The target is a PE domain-containing protein from Pseudonocardia.

Target sequence: MVQISRSNVLAVRNELRFQAEQMQAALMRAGHDCRVRPCGQDVVSLDAALSFRRKIQQIIAVHTAHLHEITEAVDRLTEAAHHYGYTEEAITASLDAARPLLTARLQEYRS

Starting minibinder sequence: SPDPNDDQGDLRWHREVGRRSLREDLLSLLDAIERAIEAGENVDSLLDLAKRLADAVFAGYPAGTGDVRAEIAARYERLVALARQ

Predicted structure:
């Protein structure tokens, strides 16, 4: 494991920031699907449908709380980057430059 | 808990906490479907929604979840087979 330094702070921040973006998009989609999908409008009993929807909402809530913790870690890394002398513009540009590679790795995991 | 002198340790911590939470939550959801099968319920809509939820939450964890994904997929396929009986 490599400790955080000027040479790696942006790469670590980019990884976490990209993960937070993916988690936020995924959780918004899951929340929408839970509200609009016809769970309990078929042969499934009303009690089973309601219990299942509550479990899904609990899962979304737990992972939303984790998203907030990751966002706080990104904030700490941003402060560390500023301490190392990086500007906001450099931090933003670093993430934008990393997105194609991060996207490619994400698609590799999904396959 | 994270090492306060190692922000790389924060990354490992968040990935491990997320990985364990994901496993526990998705297995609990699939357990609920299994109980519905045992009760004689038609679970087609529950299986569809569980698969969609799993795909969505795994998309938010791009690294370090392959073993959990495989475990969930195997359990899901067993439930599909069980529901056909």
């Amino acid at each position: 494991m490599v400790q955080i330094s000027r040479s790696n702070v942006l790469a670590v921040r980019n990884e976490l920031r990209f993960q937070a973006e993916q988690m936020q998009a995924a959780l918004m989609r899951a929340g929408h699907d839970c509200r609009v999908r016809p769970c309990g409008q078929d042969v499934v009993s009303l009690d089973a449908a309601l219990s299942f929807r509550r479990k899904i909402q609990q899962i979304i809530a737990v992972h939303t709380a984790h998203l907030h913790e990751i966002t706080e870690a990104v904030d700490r890394l941003t402060e560390a980057a500023h301490h190392y002398g990086y500007t906001e513009e450099a931090i933003t540009a670093s993430l934008d430059a990393a997105r194609p590679l991060l996207t490619a790795r994400l698609q590799e995991y999904r396959s | 808990s994270p090492d306060p002198n190692d922000d790389q340790g924060d990354l490992r911590w968040h990935r491990e906490v997320g990985r364990r939470s994901l496993r526990e939550d998705l297995l609990s959801l699939l357990d609920a479907i299994e109980r519905a099968i045992e009760a004689g319920e038609n679970v087609d809509s529950l299986l569809d929604l569980a698969k969609r939820l799993a795909d969505a939450v795994f998309a938010g964890y791009p690294a370090g979840t392959g073993d959990v994904r495989a475990e969930i997929a195997a359990r899901y396929e067993r439930l599909v087979a069980l529901a056909r009986q």

All structures and outcomes described here are computed predictions, and none rests on a binding measurement.

The first round makes the binder mutations S28→V in helix 1 and S45→M in helix 2, replacing serines that hydrogen-bond to target K55 and D42, respectively. Predicted affinity is lower, and the starting design remains the incumbent. The variant cannot be placed on the target with confidence. Neither new side chain has a hydroxyl, so the loss of these polar contacts is a plausible cause.

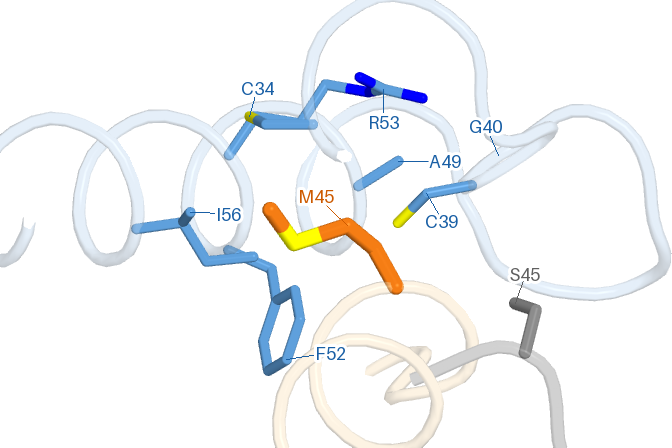
Binder S45→M, overlaid on the incumbent's pose near target C39, F52 and I56, with the old side chain gray, the new one orange and target residues blue. Only one of the repeated predictions is pictured each time, with dashes for its possible hydrogen bonds; the discussion ignores those that don't recur across predictions.

Round two combines V57→K in helix 2 with P62→S in the following loop. The valine grazes target L27, and the proline rests against target Q19. The pair lowers predicted affinity and is dropped. No reliable complex emerges, although one may suspect that lysine brings charge into nonpolar surroundings, or that serine loosens a loop that proline restrains.

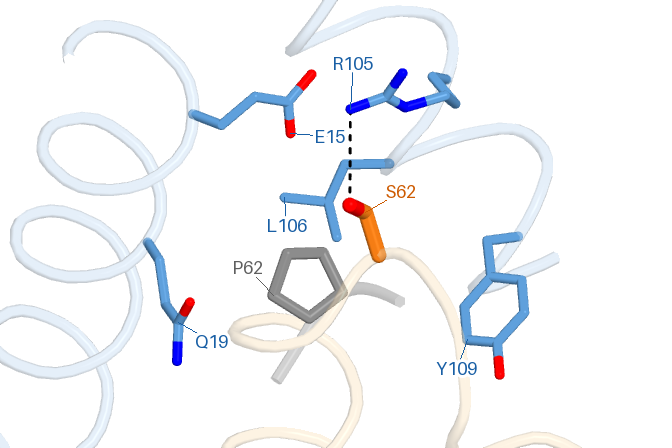
Binder P62→S, shown with target E15, Q19, R105, L106 and Y109.

In round three, N42→Y changes a loop residue that only brushes target V43, and A50→I changes a helix 2 residue with no consistent target contact. The incumbent stays, as predicted affinity is again lower. The variant's binding mode is uncertain, and the sparse original contacts do not explain the result.

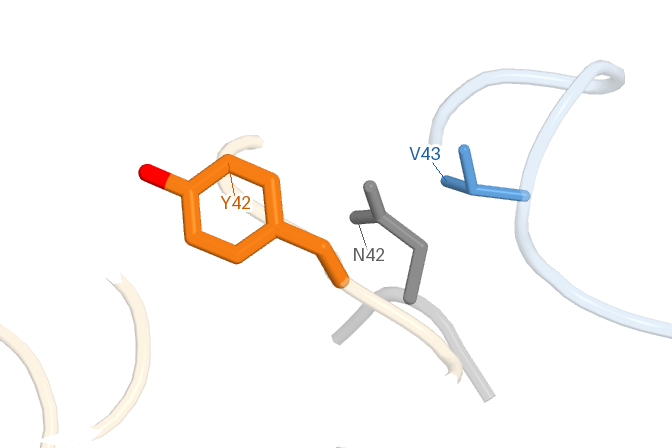
Binder N42→Y beside target V43.

Round four introduces G18→Y in helix 1 and A56→V in helix 2. The glycine makes marginal contact with target H63 and H66, as does the alanine with target A26 and A30. This variant has lower predicted affinity and is set aside. Yet the tyrosine packs against both histidines, and the valine against target A26, R29 and A30. These contacts do not account for the decline, a reminder that more packing need not mean a better fit.

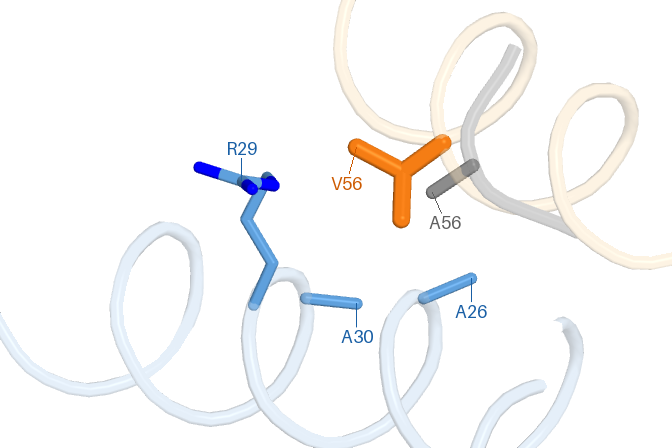
Binder A56→V with target A26, R29 and A30.

Round five pairs V17→K, at a helix 1 position without a steady target partner, with L49→Q, where the helix 2 leucine lies against target C39 and I56. Predicted affinity is higher, and both mutations enter the incumbent. Binder K17 lies along target H66 and forms a salt bridge with target E69. Binder Q49 still meets target C39, while hydrogen-bonding to the backbone of target R37 and P38. Each appears to supply a polar partner that a hydrocarbon side chain could not, though their contributions cannot be separated.

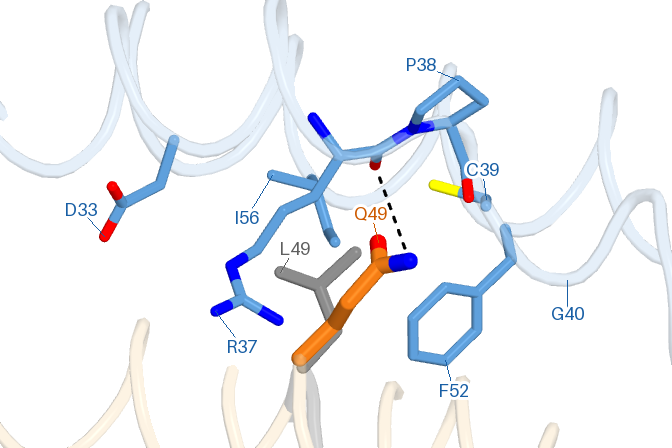
Binder L49→Q among target R37, P38, C39, F52 and I56.

The mutations of round six are D7→P in helix 1 and A56→F in helix 2. In the incumbent, the aspartate contacts target I4 and the alanine contacts target A26. The result is a much higher predicted affinity, and both are carried forward. Binder P7 settles against target I4, V9, V12 and L77, a nonpolar patch that probably suits a proline ring better than a carboxylate. Binder F56 extends across target R29, A30 and D33. Either change, or both, could underlie the gain.

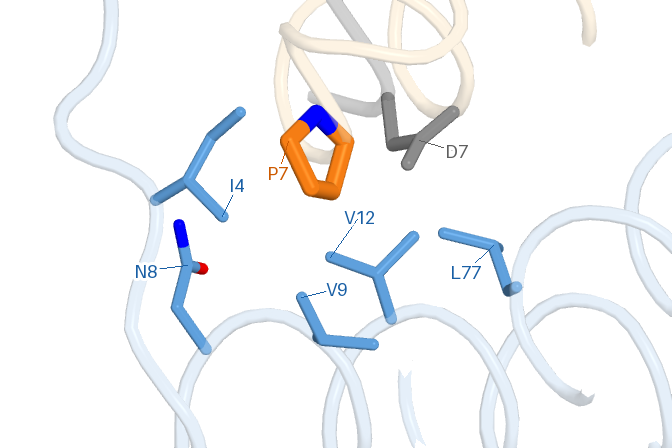
Binder D7→P with target I4, N8, V9, V12 and L77.

Round seven tests I33→L in helix 1 and R52→G in helix 2. The isoleucine touches target F52, while the arginine forms a salt bridge with target D33 and lies against the like-charged target R37. Predicted affinity is far lower, so neither is kept. The leucine preserves contact with target F52, but the glycine has no stable partner, and the hydrogen bond from binder S45 to target D42 disappears. Losing the salt bridge and placing a flexible glycine in a helix may outweigh any relief of charge repulsion.

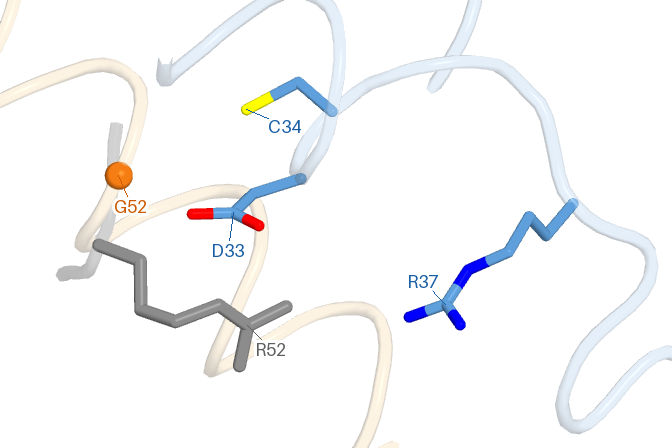
Binder R52→G near target D33, C34 and R37.

In round eight, E41→K replaces a loop glutamate that hydrogen-bonds to the backbone of target S45. It comes with A59→D in helix 2, where the alanine just reaches target Q22, A26, R29 and R110. Predicted affinity is essentially unchanged, and the incumbent stands. The aspartate forms salt bridges with target R29 and R110, whereas the lysine gives up the hydrogen bond and only skims the target. A gain at one site may cancel a loss at the other.

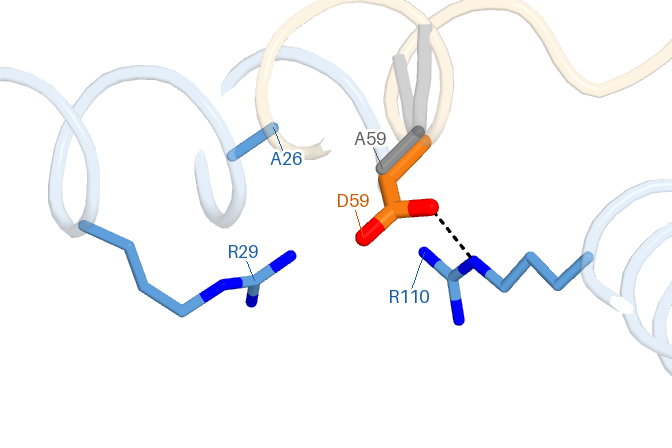
Binder A59→D with target A26, R29 and R110.

Round nine brings together D6→T, at a loop residue touching target V2, and F56→M, where the ring covers target R29, A30 and D33. There is little difference in predicted affinity, and the variant is not adopted. The threonine contacts target I4, and the methionine reaches the same residues as the phenylalanine. This suggests that the surface does not specifically require an aromatic ring.

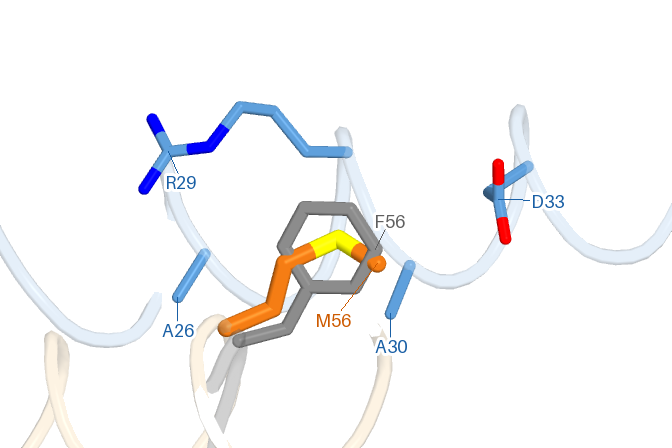
Binder F56→M against target A26, R29, A30 and D33.

Round ten makes A32→Q in helix 1, where the alanine sits against target K55, and V57→L in helix 2, where the valine now has no persistent target contact. With higher predicted affinity, this variant becomes the incumbent. Binder Q32 hydrogen-bonds to target S51 and packs against target F52, while binder L57 lightly touches target L27, I59 and H63. A salt bridge also appears between binder D48 and target R37. Glutamine's reach and amide group offer a plausible explanation, but the leucine may contribute by adjusting how the helices sit.

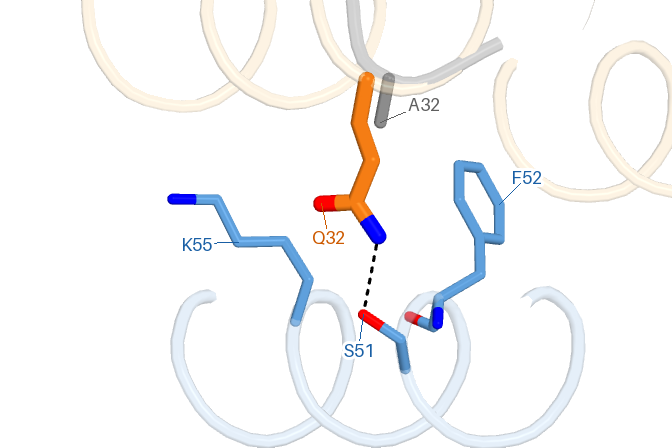
Binder A32→Q with target S51, F52 and K55.

In round eleven, Q8→E alters a helix 1 residue lying against target V12, and F56→N replaces the ring over target R29, A30 and D33. Predicted affinity falls sharply, and both mutations are discarded. No dependable bound structure is obtained. A carboxylate may be poorly tolerated beside the target valine, and the short, polar asparagine may both pack poorly and weaken helix 2, but the pairing leaves the cause open.

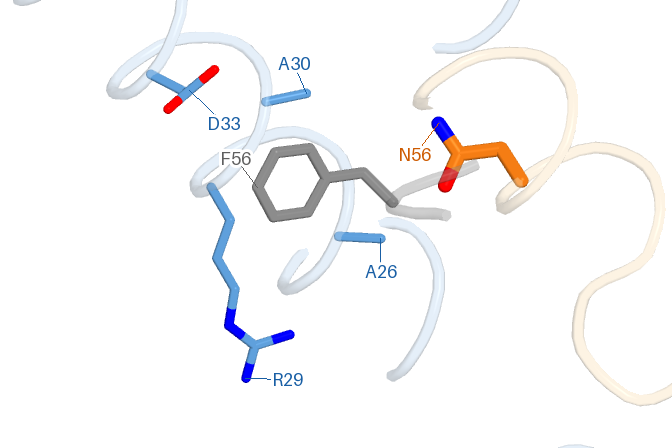
Binder F56→N, superposed on the incumbent's pose, with target A26, R29, A30 and D33.

Round twelve couples Q8→H, again next to target V12, with Y61→W. The loop tyrosine contacts target M23 and H63 and hydrogen-bonds to the latter. Predicted affinity stays about level, leaving the incumbent in place. The histidine meets target N8 and V12, and the tryptophan meets target Q19, M23 and H66 without the tyrosine's hydrogen bond. Broader packing may compensate for this and other losses, including the bond between binder S45 and target D42.

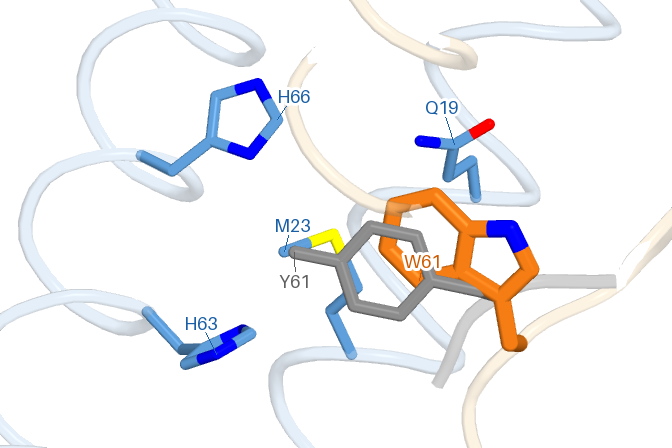
Binder Y61→W among target Q19, M23, H63 and H66.

Round thirteen introduces H14→R in helix 1 and L53→K in helix 2. The histidine nestles against target L16, E69 and I70 and hydrogen-bonds to target H66, while the leucine rests on target I56 and I59. The variant is rejected, its predicted affinity being far lower. Its placement is too uncertain to read contacts from, but both mutations put positive charge against largely nonpolar surfaces, where shedding water would probably be costly.

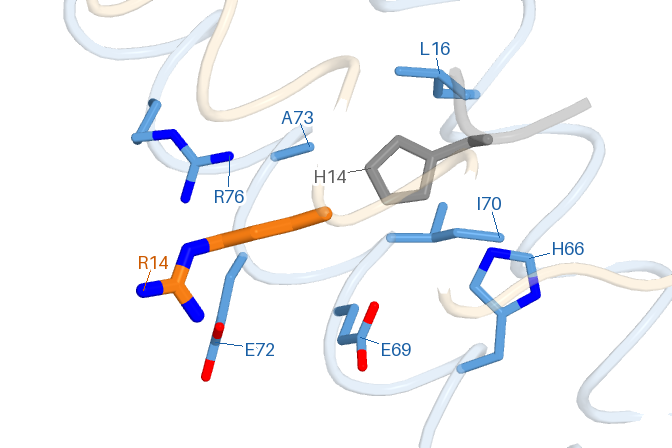
Binder H14→R, overlaid on the incumbent's pose near target L16, H66, E69, I70 and R76.

In round fourteen, H14→F replaces that same histidine, and F56→S replaces the ring contacting target R29, A30 and D33. Predicted affinity is comparable to that of the incumbent, which is retained. Binder F14 packs against target L16, H66, E69, I70 and A73, whereas binder S56 scarcely reaches the target, and binder R52 loses its salt bridge to target D33. Better packing at binder position 14 may offset weaker contact at 56. Alternatively, bulk at 56 may matter less than its contacts imply.

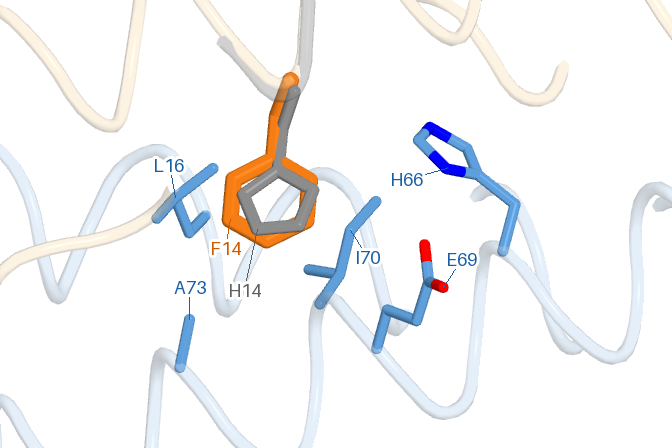
Binder H14→F with target L16, H66, E69, I70 and A73.

Round fifteen applies S21→N in helix 1 and G60→V in helix 2. The serine is in slight contact with target H63, and the glycine with target Q19, Q22, M23 and A26. No appreciable shift in predicted affinity follows, and neither mutation is kept. The asparagine reaches target V62, and the valine packs against target Q22, M23 and A26, its backbone hydrogen-bonding to target Q19. Why these additions bring no benefit is not evident from the contacts.

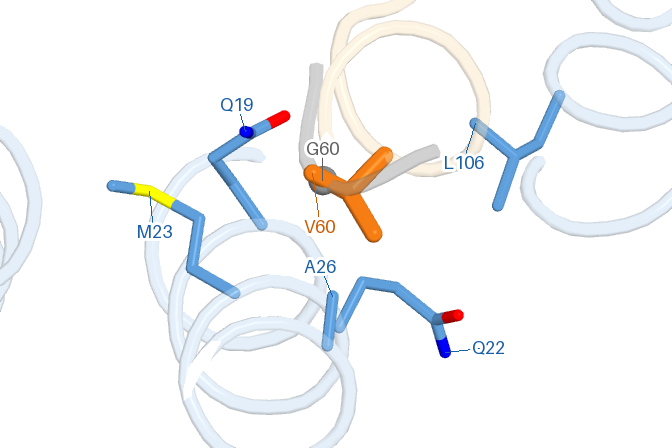
Binder G60→V near target Q19, Q22, M23, A26 and L106.

Round sixteen combines Q49→R with P62→N. The helix 2 glutamine now lies against target R37 and F52, and the loop proline against target F18, Q19 and L106. Predicted affinity is much lower, and the incumbent holds. The variant yields no trustworthy complex. The new arginine may be repelled by target R37, and asparagine, like serine earlier, may sacrifice the proline's rigidity and nonpolar packing.

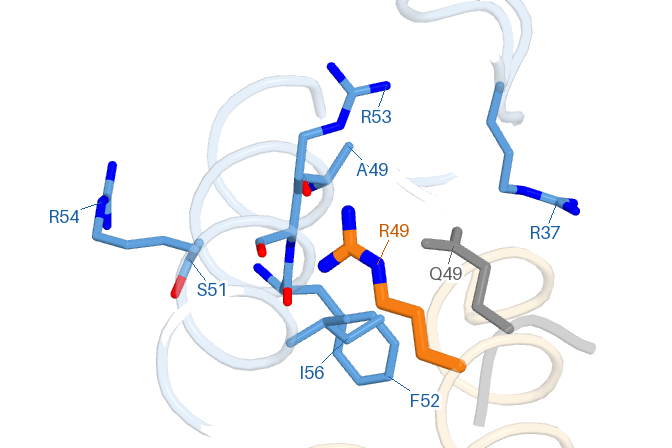
Binder Q49→R, superposed on the incumbent's pose near target R37, F52, R53 and I56.

The best design of the series is therefore the incumbent from round ten. It carries D7→P, V17→K, A32→Q, L49→Q, A56→F and V57→L, has a confidently modelled interface, and shows far higher predicted affinity than the starting design.

Final sequence: SPDPNDPQGDLRWHREKGRRSLREDLLSLLDQIERAIEAGENVDSLLDQAKRLADFLFAGYPAGTGDVRAEIAARYERLVALARQ

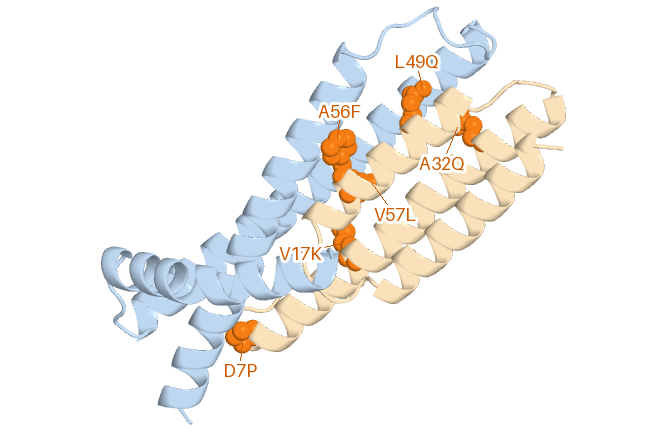
The whole final complex, with the target pale blue, the binder pale orange and the side chains that differ from the start as orange spheres.

Overall, the predictions favor a binder that covers the target's nonpolar helical surfaces and matches the polar groups around them, though paired mutations make each assignment tentative. Packing is carried by binder P7 against target V9, V12 and L77, by binder L29, I33, L46 and L53 across target F52, I56 and I59, and by binder P62 against target F18, Q19 and L106. Rings appear suitable at binder positions 14 (histidine or phenylalanine) and 61 (tyrosine or tryptophan). Binder position 56 accommodates phenylalanine or methionine, and even serine when accompanied by H14→F.

Among polar contacts, the favored design sets lysine at binder position 17 opposite target E69, arginine at 52 opposite target D33, and neutral glutamines at 32 and 49 beside target S51 and R37. It also keeps the serines at binder positions 28 and 45, which hydrogen-bond to target K55 and D42. The predictions disfavor variants that remove those serines or binder P62, place positive charge at binder positions 14, 49, 53 or 57, put glycine at 52, or combine glutamate at 8 with asparagine at 56. They give no consistent reward for simply enlarging side chains to touch more of the target.